# Design review: an antibody Fv against a DUF4286 family protein

The target is a DUF4286 family protein from Chitinophagaceae, possibly a single domain of it. The site considered here spans strands, parts of helices and neighbouring loops, one of them rich in acidic residues.

Target sequence: MLIYNITMQAEWQIHDAWLLWMYETYLPYAMESGCFEKYQLVQLLETDDSEGPTYALQLYAQSKADYNRYLELYLPQIEHQSLEKWEGSLVSFATLMQVVE

Starting Fv: VH: EVQLEESGGGLVTPGGSLRLSCAASGYTFSKYNMSWVRQTPEKRLEWVAFISYDGSKTSYPDTVKGRFTISRDDAKNTLYLQMSSLQSEDTAMYYCTRTNSSGFGYWGRGTTLTVSS VL: QAVVTQESALTTSPGETVTLTCRSSTGAVTFLHFANWVQEKPDHLFTGLIGATNKRLAGVPVRFSGSLIGGKAALTITGAQTEDEAIYFCALRYNGIRVFGGGTKLTVL

Predicted complex (target, then binder):
């Protein structure tokens, strides 16, 4: 089981609109790809939120093949849409993790 | 085109007060966070104040906390820095910057503060 | 308070690739330090180059790129030009506090 973890900071001015877009657009798109079994969206605590909150989106893939298929076939379109909509007010980076238990 | 123009610098004796202003144009001022950054005579850059787009959050380094107050007037597209209890170490060129999570993208040309006895 | 350390000076030639680094006294630099790079040219002309570690700002030439290398933030200029001769500052964010490095003077000969 792999976790595609995406850490995101959304500036306060876009926060409500971005969170709505995550639930209405991003998450349905990612899950409808068939590459992930489940997701978990969490907010990081004990971080500096003076400019905006930080979230982690964890997308659970059964295999490296599912993860690679998402990156190649699905991720570019949604990343492009995200960049056009949020520009520099949303900052993100990703980490691939493996479940060890 | 984003333009930032600082003003209000000058010569002040230690313990004195001064207010800096920054006139903003070329963008919707009320949608962006702003900061003040200074460059000391030793050429070091120091961040000195942050204010959120809606004015609800401010932050300062310990070196100026309690002495400096950042504020904004969105009706006038103007950023302010009220400085009090000025010390010789506050001598610097002061810049206003438009700030977001991607950093300090736009800078003014600066205004000089000299604190001298 | 954290200390941010940069090379004091570097020299390169037109067409060469040069990398400037930015180190934190607290440990490895991560994306949550939101590293940014600022260029100072003569007459106090400051221009933002890179923010959030690797995001090129509007109008910045593609030869400038940002990354994390070996636990440091890095600014890479691929194919340096004579007009890139400047002082380059990095800044790291620590719980809302922003700390600048001492700046790197880049000479292009």
């Amino acid at each position: 089981m792999l976790i595609y973890n995406i850490t995101m900071q959304a500036e306060w001015q876009i926060h409500d609109a971005w969170l709505l877009w995550m639930y209405e657009t991003y998450l349905p798109y990612a899950m409808e790809s068939g590459c992930f079994e489940k997701y978990q969206l969490v907010q990081l605590l004990e971080t500096d939120d003076s400019e905006g909150p930080t979230y982690a989106l964890q997308l659970y893939a059964q295999s490296k093949a599912d993860y690679n298929r998402y990156l190649e076939l699905y991720l570019p379109q949604i990343e492009h849409q995200s960049l056009e909509k949020w520009e520099g007010s949303l900052v993100s980076f990703a980490t691939l993790m493996q479940v060890v238990e | 085109e984003v333009q930032l123009e600082e003003s209000g610098g000058g010569l002040v004796t230690p313990g004195g007060s001064l207010r800096l202003s920054c006139a903003a144009s070329g963008y919707t001022f009320s949608k962006y966070n702003m900061s003040w950054v200074r460059q000391t005579p030793e050429k070091r850059l120091e961040w000195v104040a942050f204010i959120s787009y809606d004015g609800s959050k401010t932050s300062y380094p310990d070196t100026v906390k309690g002495r400096f107050t950042i504020s904004r007037d969105d009706a006038k597209n103007t950023l302010y820095l009220q400085m009090s209890s000025l010390q010789s170490e506050d001598t610097a060129m002061y810049y206003c910057t438009r700030t977001n999570s991607s950093g300090f993208g736009y800078w003014g040309r600066g205004t000089t503060l000299t604190v001298s006895s | 308070q954290a200390v941010v350390t940069q090379e004091s000076a570097l020299t390169t030639s037109p067409g060469e690739t040069v990398t400037l680094t930015c180190r934190s006294s607290t440990g490895a630099v991560t994306f949550l330090h939101f590293a940014n790079w600022v260029q100072e040219k003569p007459d106090h002309l400051f221009t933002g180059l890179i923010g959030a570690t690797n995001k090129r700002l509007a109008g910045v030439p593609v030869r400038f790129s940002g990354s994390l290398i070996g636990g440091k933030a890095a600014l890479t200029i691929t194919g340096a030009q004579t007009e890139d001769e400047a002082i380059y500052f990095c800044a790291l964010r620590y719980n809302g506090i922003r700390v600048f490095g001492g700046g790197t003077k880049l000479t292009v000969l």

Binder residues carry the prefix VH or VL, and all others belong to the target. Numbering is sequential along each chain rather than by an antibody scheme. Every structure is a computed prediction, and every outcome is calculated from its interface rather than measured. Each mutant is built on and compared with the template, the best design so far.

1. VH Lys31→Leu with VL Arg98→Lys is predicted to be deleterious. The swaps remove a charge from CDR-H1 and shorten a basic side chain in CDR-L3. Neither the starting Fv nor the mutant can be placed reliably on the target, so contacts offer no explanation.

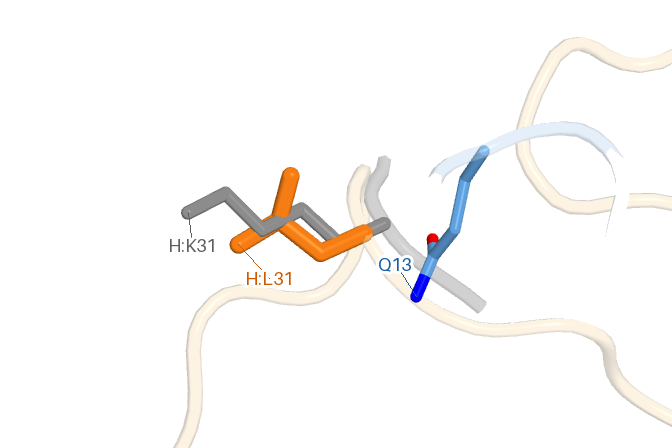
VH Lys31→Leu is shown with target Gln13, with the old side chain gray, the new one orange and the target residue blue. Each close-up shows one of several predicted models, with close polar atoms joined by dashes; the text counts only contacts that most of the models share.

2. The prediction for VH Phe50→Trp, VL Gly96→Ser and VL Arg98→Gly is deleterious. CDR-H2 gains a larger ring, while CDR-L3 loses a charge and has its glycine relocated. The binding mode remains uncertain, and the starting Fv stays the template.

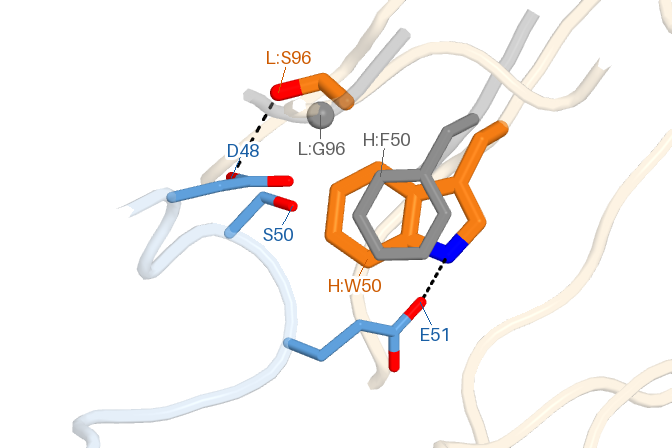
VH Phe50→Trp and VL Gly96→Ser appear with target Asp48, Ser50 and Glu51.

3. Pairing VL Phe34→Asp with VL Asn95→Gln is predicted to be deleterious. An acid replaces an aromatic ring in CDR-L1, and an amide in CDR-L3 grows longer. Again there is no dependable interface to interpret.

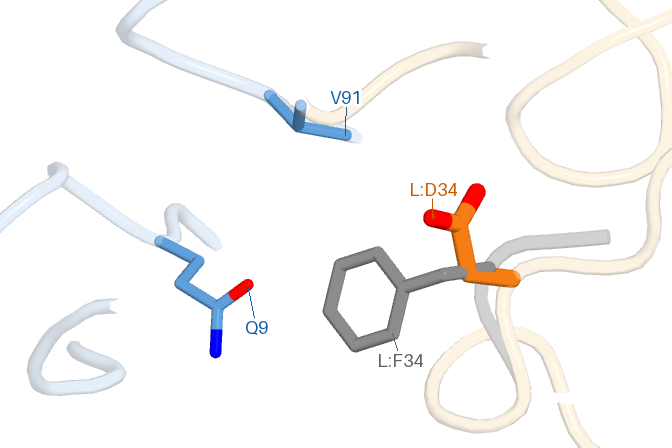
VL Phe34→Asp is drawn with target Gln9 and Val91.

4. VH Ser52→Asn, VL Leu32→Ala and VL Lys55→Arg are together predicted to be beneficial. The Fv now takes a defined position on the target. VL Arg55, in CDR-L2, hydrogen-bonds to the backbone of Glu87 and Leu90, and VL Ala32, in CDR-L1, rests against Phe93. VH Asn52, in CDR-H2, only grazes Trp12 and Ser50. Arginine's branched head may bridge two carbonyls more readily than lysine's single amine, although no swap is isolated here. This mutant becomes the template.

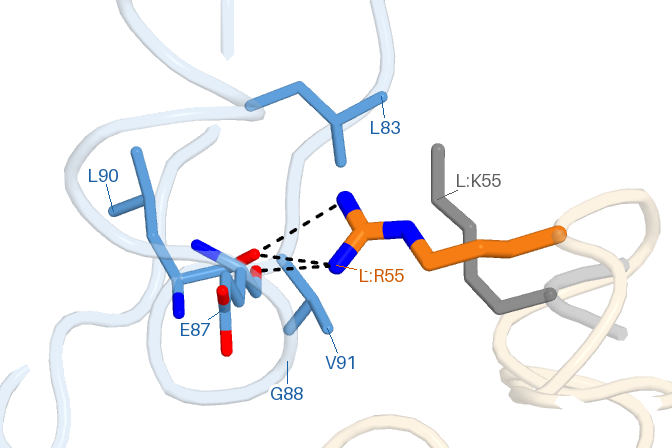
VL Lys55→Arg is shown with target Leu83, Glu87, Gly88, Leu90 and Val91.

5. The mutant with VH Ser101→Asn, VL Arg93→His and VL Gly96→Met is predicted to be strongly deleterious. In the template, VH Ser101 of CDR-H3 hydrogen-bonds to Gln9, Glu11 and Glu51. In CDR-L3, VL Arg93 bonds to Gln9 and forms a salt bridge with Glu51, while VL Gly96 scarcely reaches Asp48. The mutant loses its defined placement. Histidine, shorter and mostly uncharged, may be unable to replace the arginine's contacts, but the other swaps could matter too.

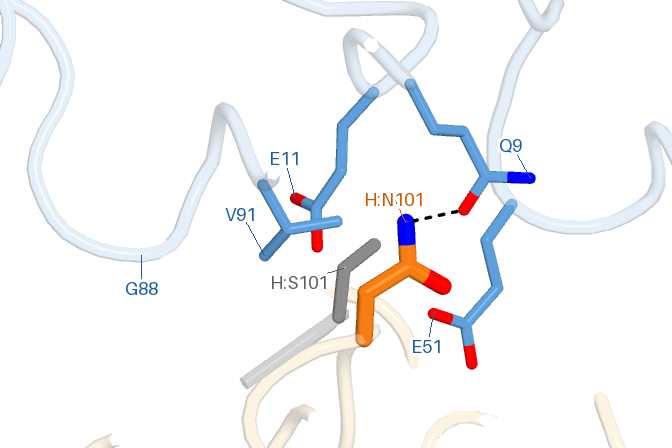
VH Ser101→Asn appears with target Gln9, Glu11, Glu51, Gly88 and Val91.

6. For VH Tyr53→Trp with VL Arg98→Tyr, the predicted effect is strongly deleterious. VH Tyr53, in CDR-H2, lies against the helical residues Trp12 and Gln13, and VL Arg98 forms a salt bridge with Glu51. No reliable complex emerges after the swaps. Tyrosine cannot keep the charge pair, and the larger indole may crowd the helix.

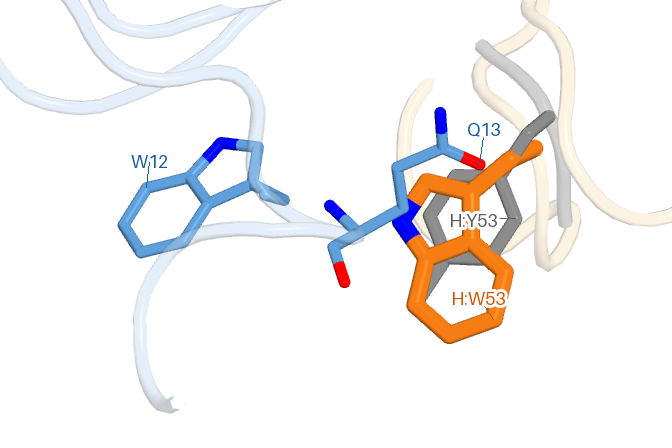
VH Tyr53→Trp is drawn with target Trp12 and Gln13.

7. VL Phe34→Leu with VL Ala52→Thr is predicted to be deleterious. Both original residues cover a hydrophobic strand: VL Phe34 touches Val91 and Phe93, and VL Ala52, in CDR-L2, touches Val91. The mutant's placement is uncertain. Leucine's shape or threonine's added bulk and polarity may fit this patch poorly.

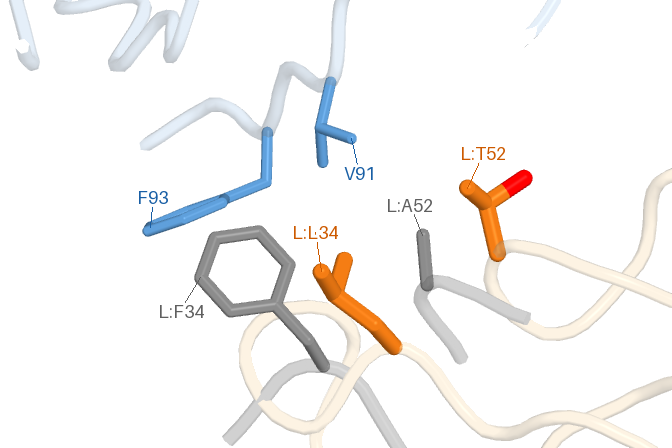
VL Phe34→Leu and VL Ala52→Thr are shown with target Val91 and Phe93.

8. Combining VH Phe50→Ile, VH Lys57→Arg and VH Ser101→Pro is predicted to be beneficial. VH Pro101 gives up serine's hydrogen bonds but still sits against Glu11 and Val91, and adds Ser89. Next door, VH Ser102 gains packing and a backbone-to-backbone hydrogen bond with Gly88, perhaps because proline holds the loop in a suitable shape. In CDR-H2, VH Ile50 keeps the contact with Glu51 but not Ser50, and VH Arg57 stays against Trp12 and Ser50 without lysine's salt bridge to Asp49. Elsewhere, VL Phe34 picks up Ser92 and VL Arg93 loses its bridge to Glu51. Better fit may outweigh the lost polar bonds. All three swaps carry forward.

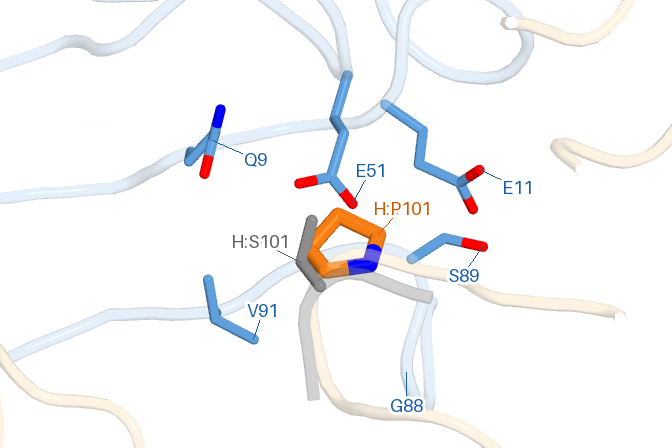
VH Ser101→Pro appears with target Gln9, Glu11, Glu51, Gly88, Ser89 and Val91.

9. VL Gly96→Leu with VL Arg98→Lys is predicted to be strongly deleterious. The template's glycine only brushes Asp48, whereas its arginine pairs with Glu51. The mutant has no settled binding mode despite keeping the charge. Arginine's reach and geometry may be needed, or leucine may sit badly beside the acidic loop.

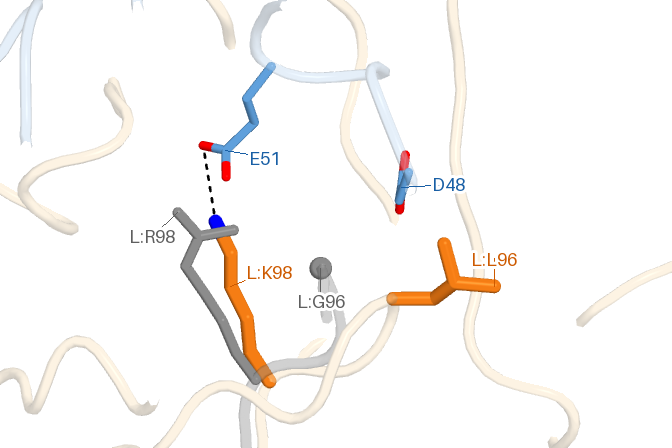
VL Gly96→Leu and VL Arg98→Lys are drawn with target Asp48 and Glu51.

10. The prediction for VH Asn33→Ser with VL Phe34→Ile is beneficial. In CDR-H1, asparagine's marginal contacts with Glu11 and Glu51 give way to a serine hydrogen bond with Glu11. VL Ile34 keeps Val91 but lets go of Ser92 and Phe93, and VL Arg93 regains its salt bridge to Glu51. The polar gains may offset the smaller hydrophobic footprint, and the aromatic ring appears dispensable. Both swaps enter the template.

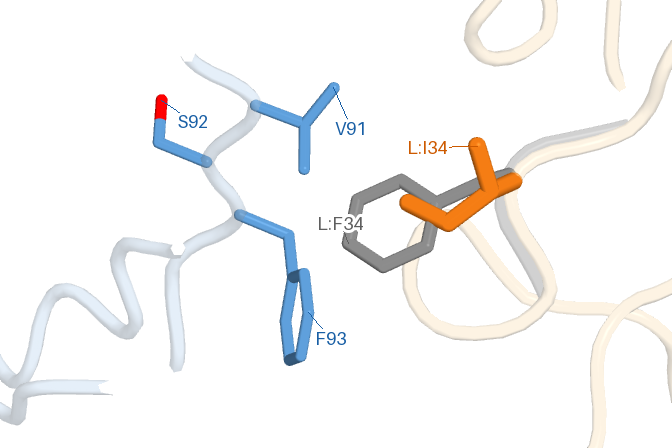
VL Phe34→Ile is shown with target Val91, Ser92 and Phe93.

11. VL Gly96→Tyr and VL Ile97→His are jointly predicted to be strongly beneficial. Where glycine hardly met Asp48, VL Tyr96 lies against Gln9, Thr47 and Asp48 and hydrogen-bonds to Thr54. VL His97 just grazes Asp48, where isoleucine had no consistent target contact. VL Phe31 leaves Phe93, VL Arg93 loses its Glu51 bridge, and VL Asn95 loses a bond to the Asp48 backbone. A ring tipped with a hydroxyl plausibly suits this polar surface, though its effect cannot be separated from histidine's. The pair is kept.

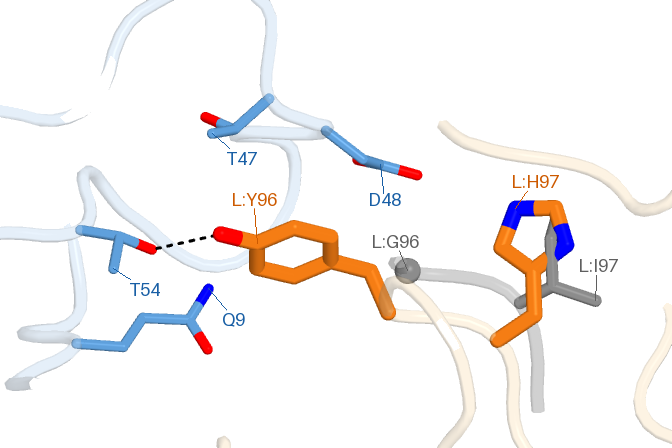
VL Gly96→Tyr and VL Ile97→His appear with target Gln9, Thr47, Asp48 and Thr54.

12. With VH Tyr53→Gln, VH Arg57→Glu and VL Arg55→Tyr, the predicted effect is strongly deleterious. In this template, VH Tyr53 covers Trp12 and Gln13, and VH Arg57 touches Trp12 and Ser50 and now pairs with Asp49. VL Arg55 rests on Leu83 while bonding to the backbone of Glu87 and Leu90. The mutant cannot be positioned with confidence. Lost aromatic packing, repulsion from Asp49 and lost backbone bonds are all plausible causes.

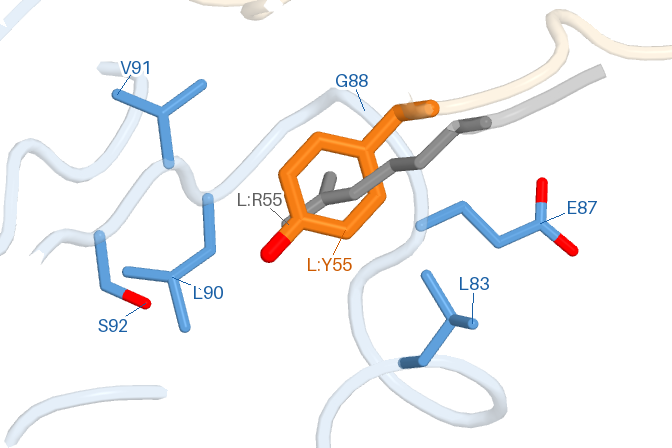
VL Arg55→Tyr is drawn with target Leu83, Glu87, Gly88, Leu90, Val91 and Ser92.

13. VH Pro101→Lys with VL Arg93→Asn is predicted to be strongly deleterious. Proline nestles against Glu11, Ser89 and Val91, and arginine bonds to Gln9. Without them, the placement becomes unreliable. Despite the nearby acids, lysine may be too long or flexible here, and asparagine may fall short of Gln9.

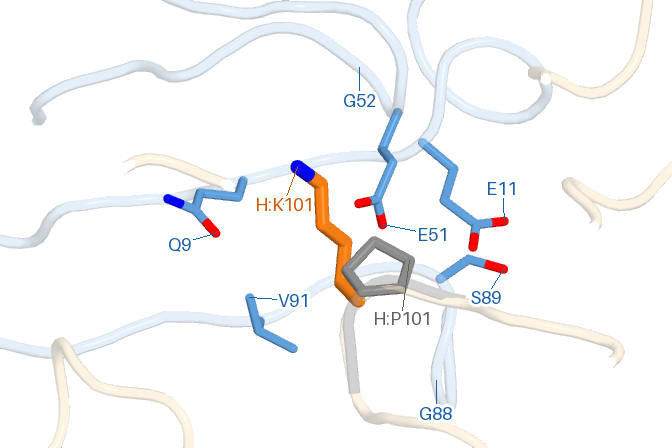
VH Pro101→Lys is shown with target residues including Glu11, Glu51, Ser89 and Val91.

14. The combination of VH Ile50→Met, VH Thr58→Pro and VL Ile34→Pro is predicted to be strongly deleterious. VH Ile50 contacts Glu51 and VL Ile34 contacts Val91, while VH Thr58, in CDR-H2, only skims Ser50. The mutant yields no trustworthy interface. Each proline removes a backbone hydrogen-bond donor and may distort its loop, so methionine's own effect is unknown.

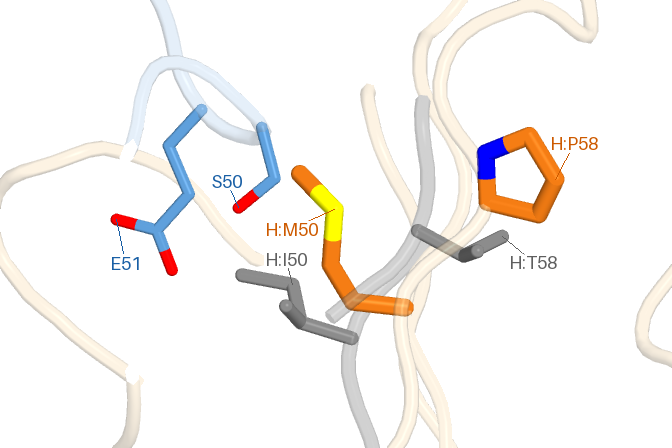
VH Ile50→Met and VH Thr58→Pro appear with target Ser50 and Glu51.

15. VH Ile50→Arg with VL Arg93→Gln is predicted to be deleterious. VH Arg50 still touches Glu51 and adds a salt bridge to Asp48 and a hydrogen bond to Ser50. VH Pro101 also gains contact with Glu51, and VL His97 bonds to Asp48. VL Gln93, however, barely reaches Gln9, to which arginine was hydrogen-bonded. The contacts, mostly gains, do not readily explain the result. The lost bond or the cost of burying a charge may contribute.

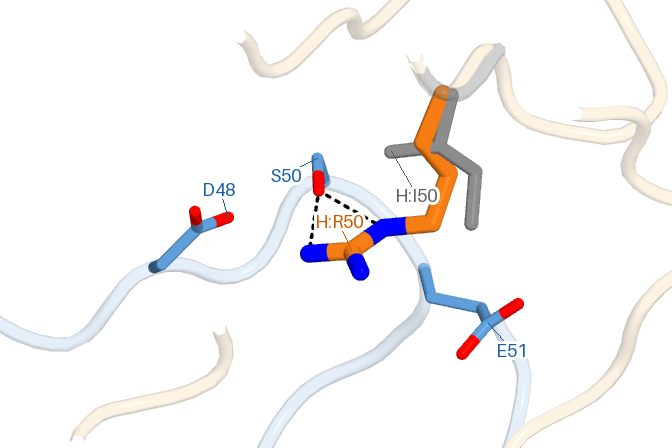
VH Ile50→Arg is drawn with target Asp48, Ser50 and Glu51.

The best design overall is mutant 11, which also carries the swaps of mutants 4, 8 and 10. It is predicted to be far better than the starting Fv, and its interface is modelled with confidence.

Final Fv: VH: EVQLEESGGGLVTPGGSLRLSCAASGYTFSKYSMSWVRQTPEKRLEWVAIINYDGSRTSYPDTVKGRFTISRDDAKNTLYLQMSSLQSEDTAMYYCTRTNPSGFGYWGRGTTLTVSS VL: QAVVTQESALTTSPGETVTLTCRSSTGAVTFAHIANWVQEKPDHLFTGLIGATNRRLAGVPVRFSGSLIGGKAALTITGAQTEDEAIYFCALRYNYHRVFGGGTKLTVL

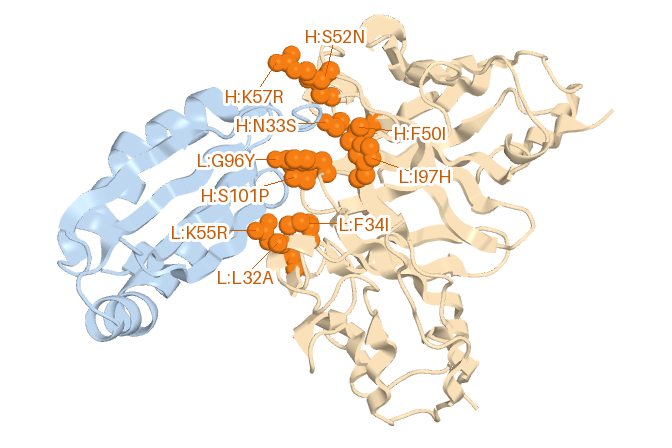
The whole final complex is shown with the target pale blue, the binder pale orange and side chains that differ from the start as orange spheres.

Around the target's acidic loop, the predictions favor well-placed arginines and hydroxyls: VL Arg98 for Glu51, VH Arg57 for Asp49, VH Ser59 for Asp48, and VL Tyr96 across Gln9, Thr47 and Asp48 with a bond to Thr54. Nearby, they favor hydrogen-bond donors, VL Arg93 for Gln9 and VH Ser33 for Glu11, along with aliphatic VH Ile50 against Glu51 and aromatic VH Tyr53 against Trp12 and Gln13.

Along the stretch from Glu87 to Phe93, they favor compact nonpolar side chains, with VH Pro101 and VL Ile34 on Val91 and VL Ala32 on Phe93, while VL Arg55 and VH Ser102 engage the target's backbone.

They disfavor every mutant that replaces VL Arg93, VL Arg98 or VH Tyr53, as well as those with an acid at VH 57, tyrosine at VL 55, asparagine or lysine at VH 101, or prolines at VH 58 and VL 34. Extra polar contacts alone do not ensure a predicted gain. Because every swap comes in combination, each single-position preference remains an inference.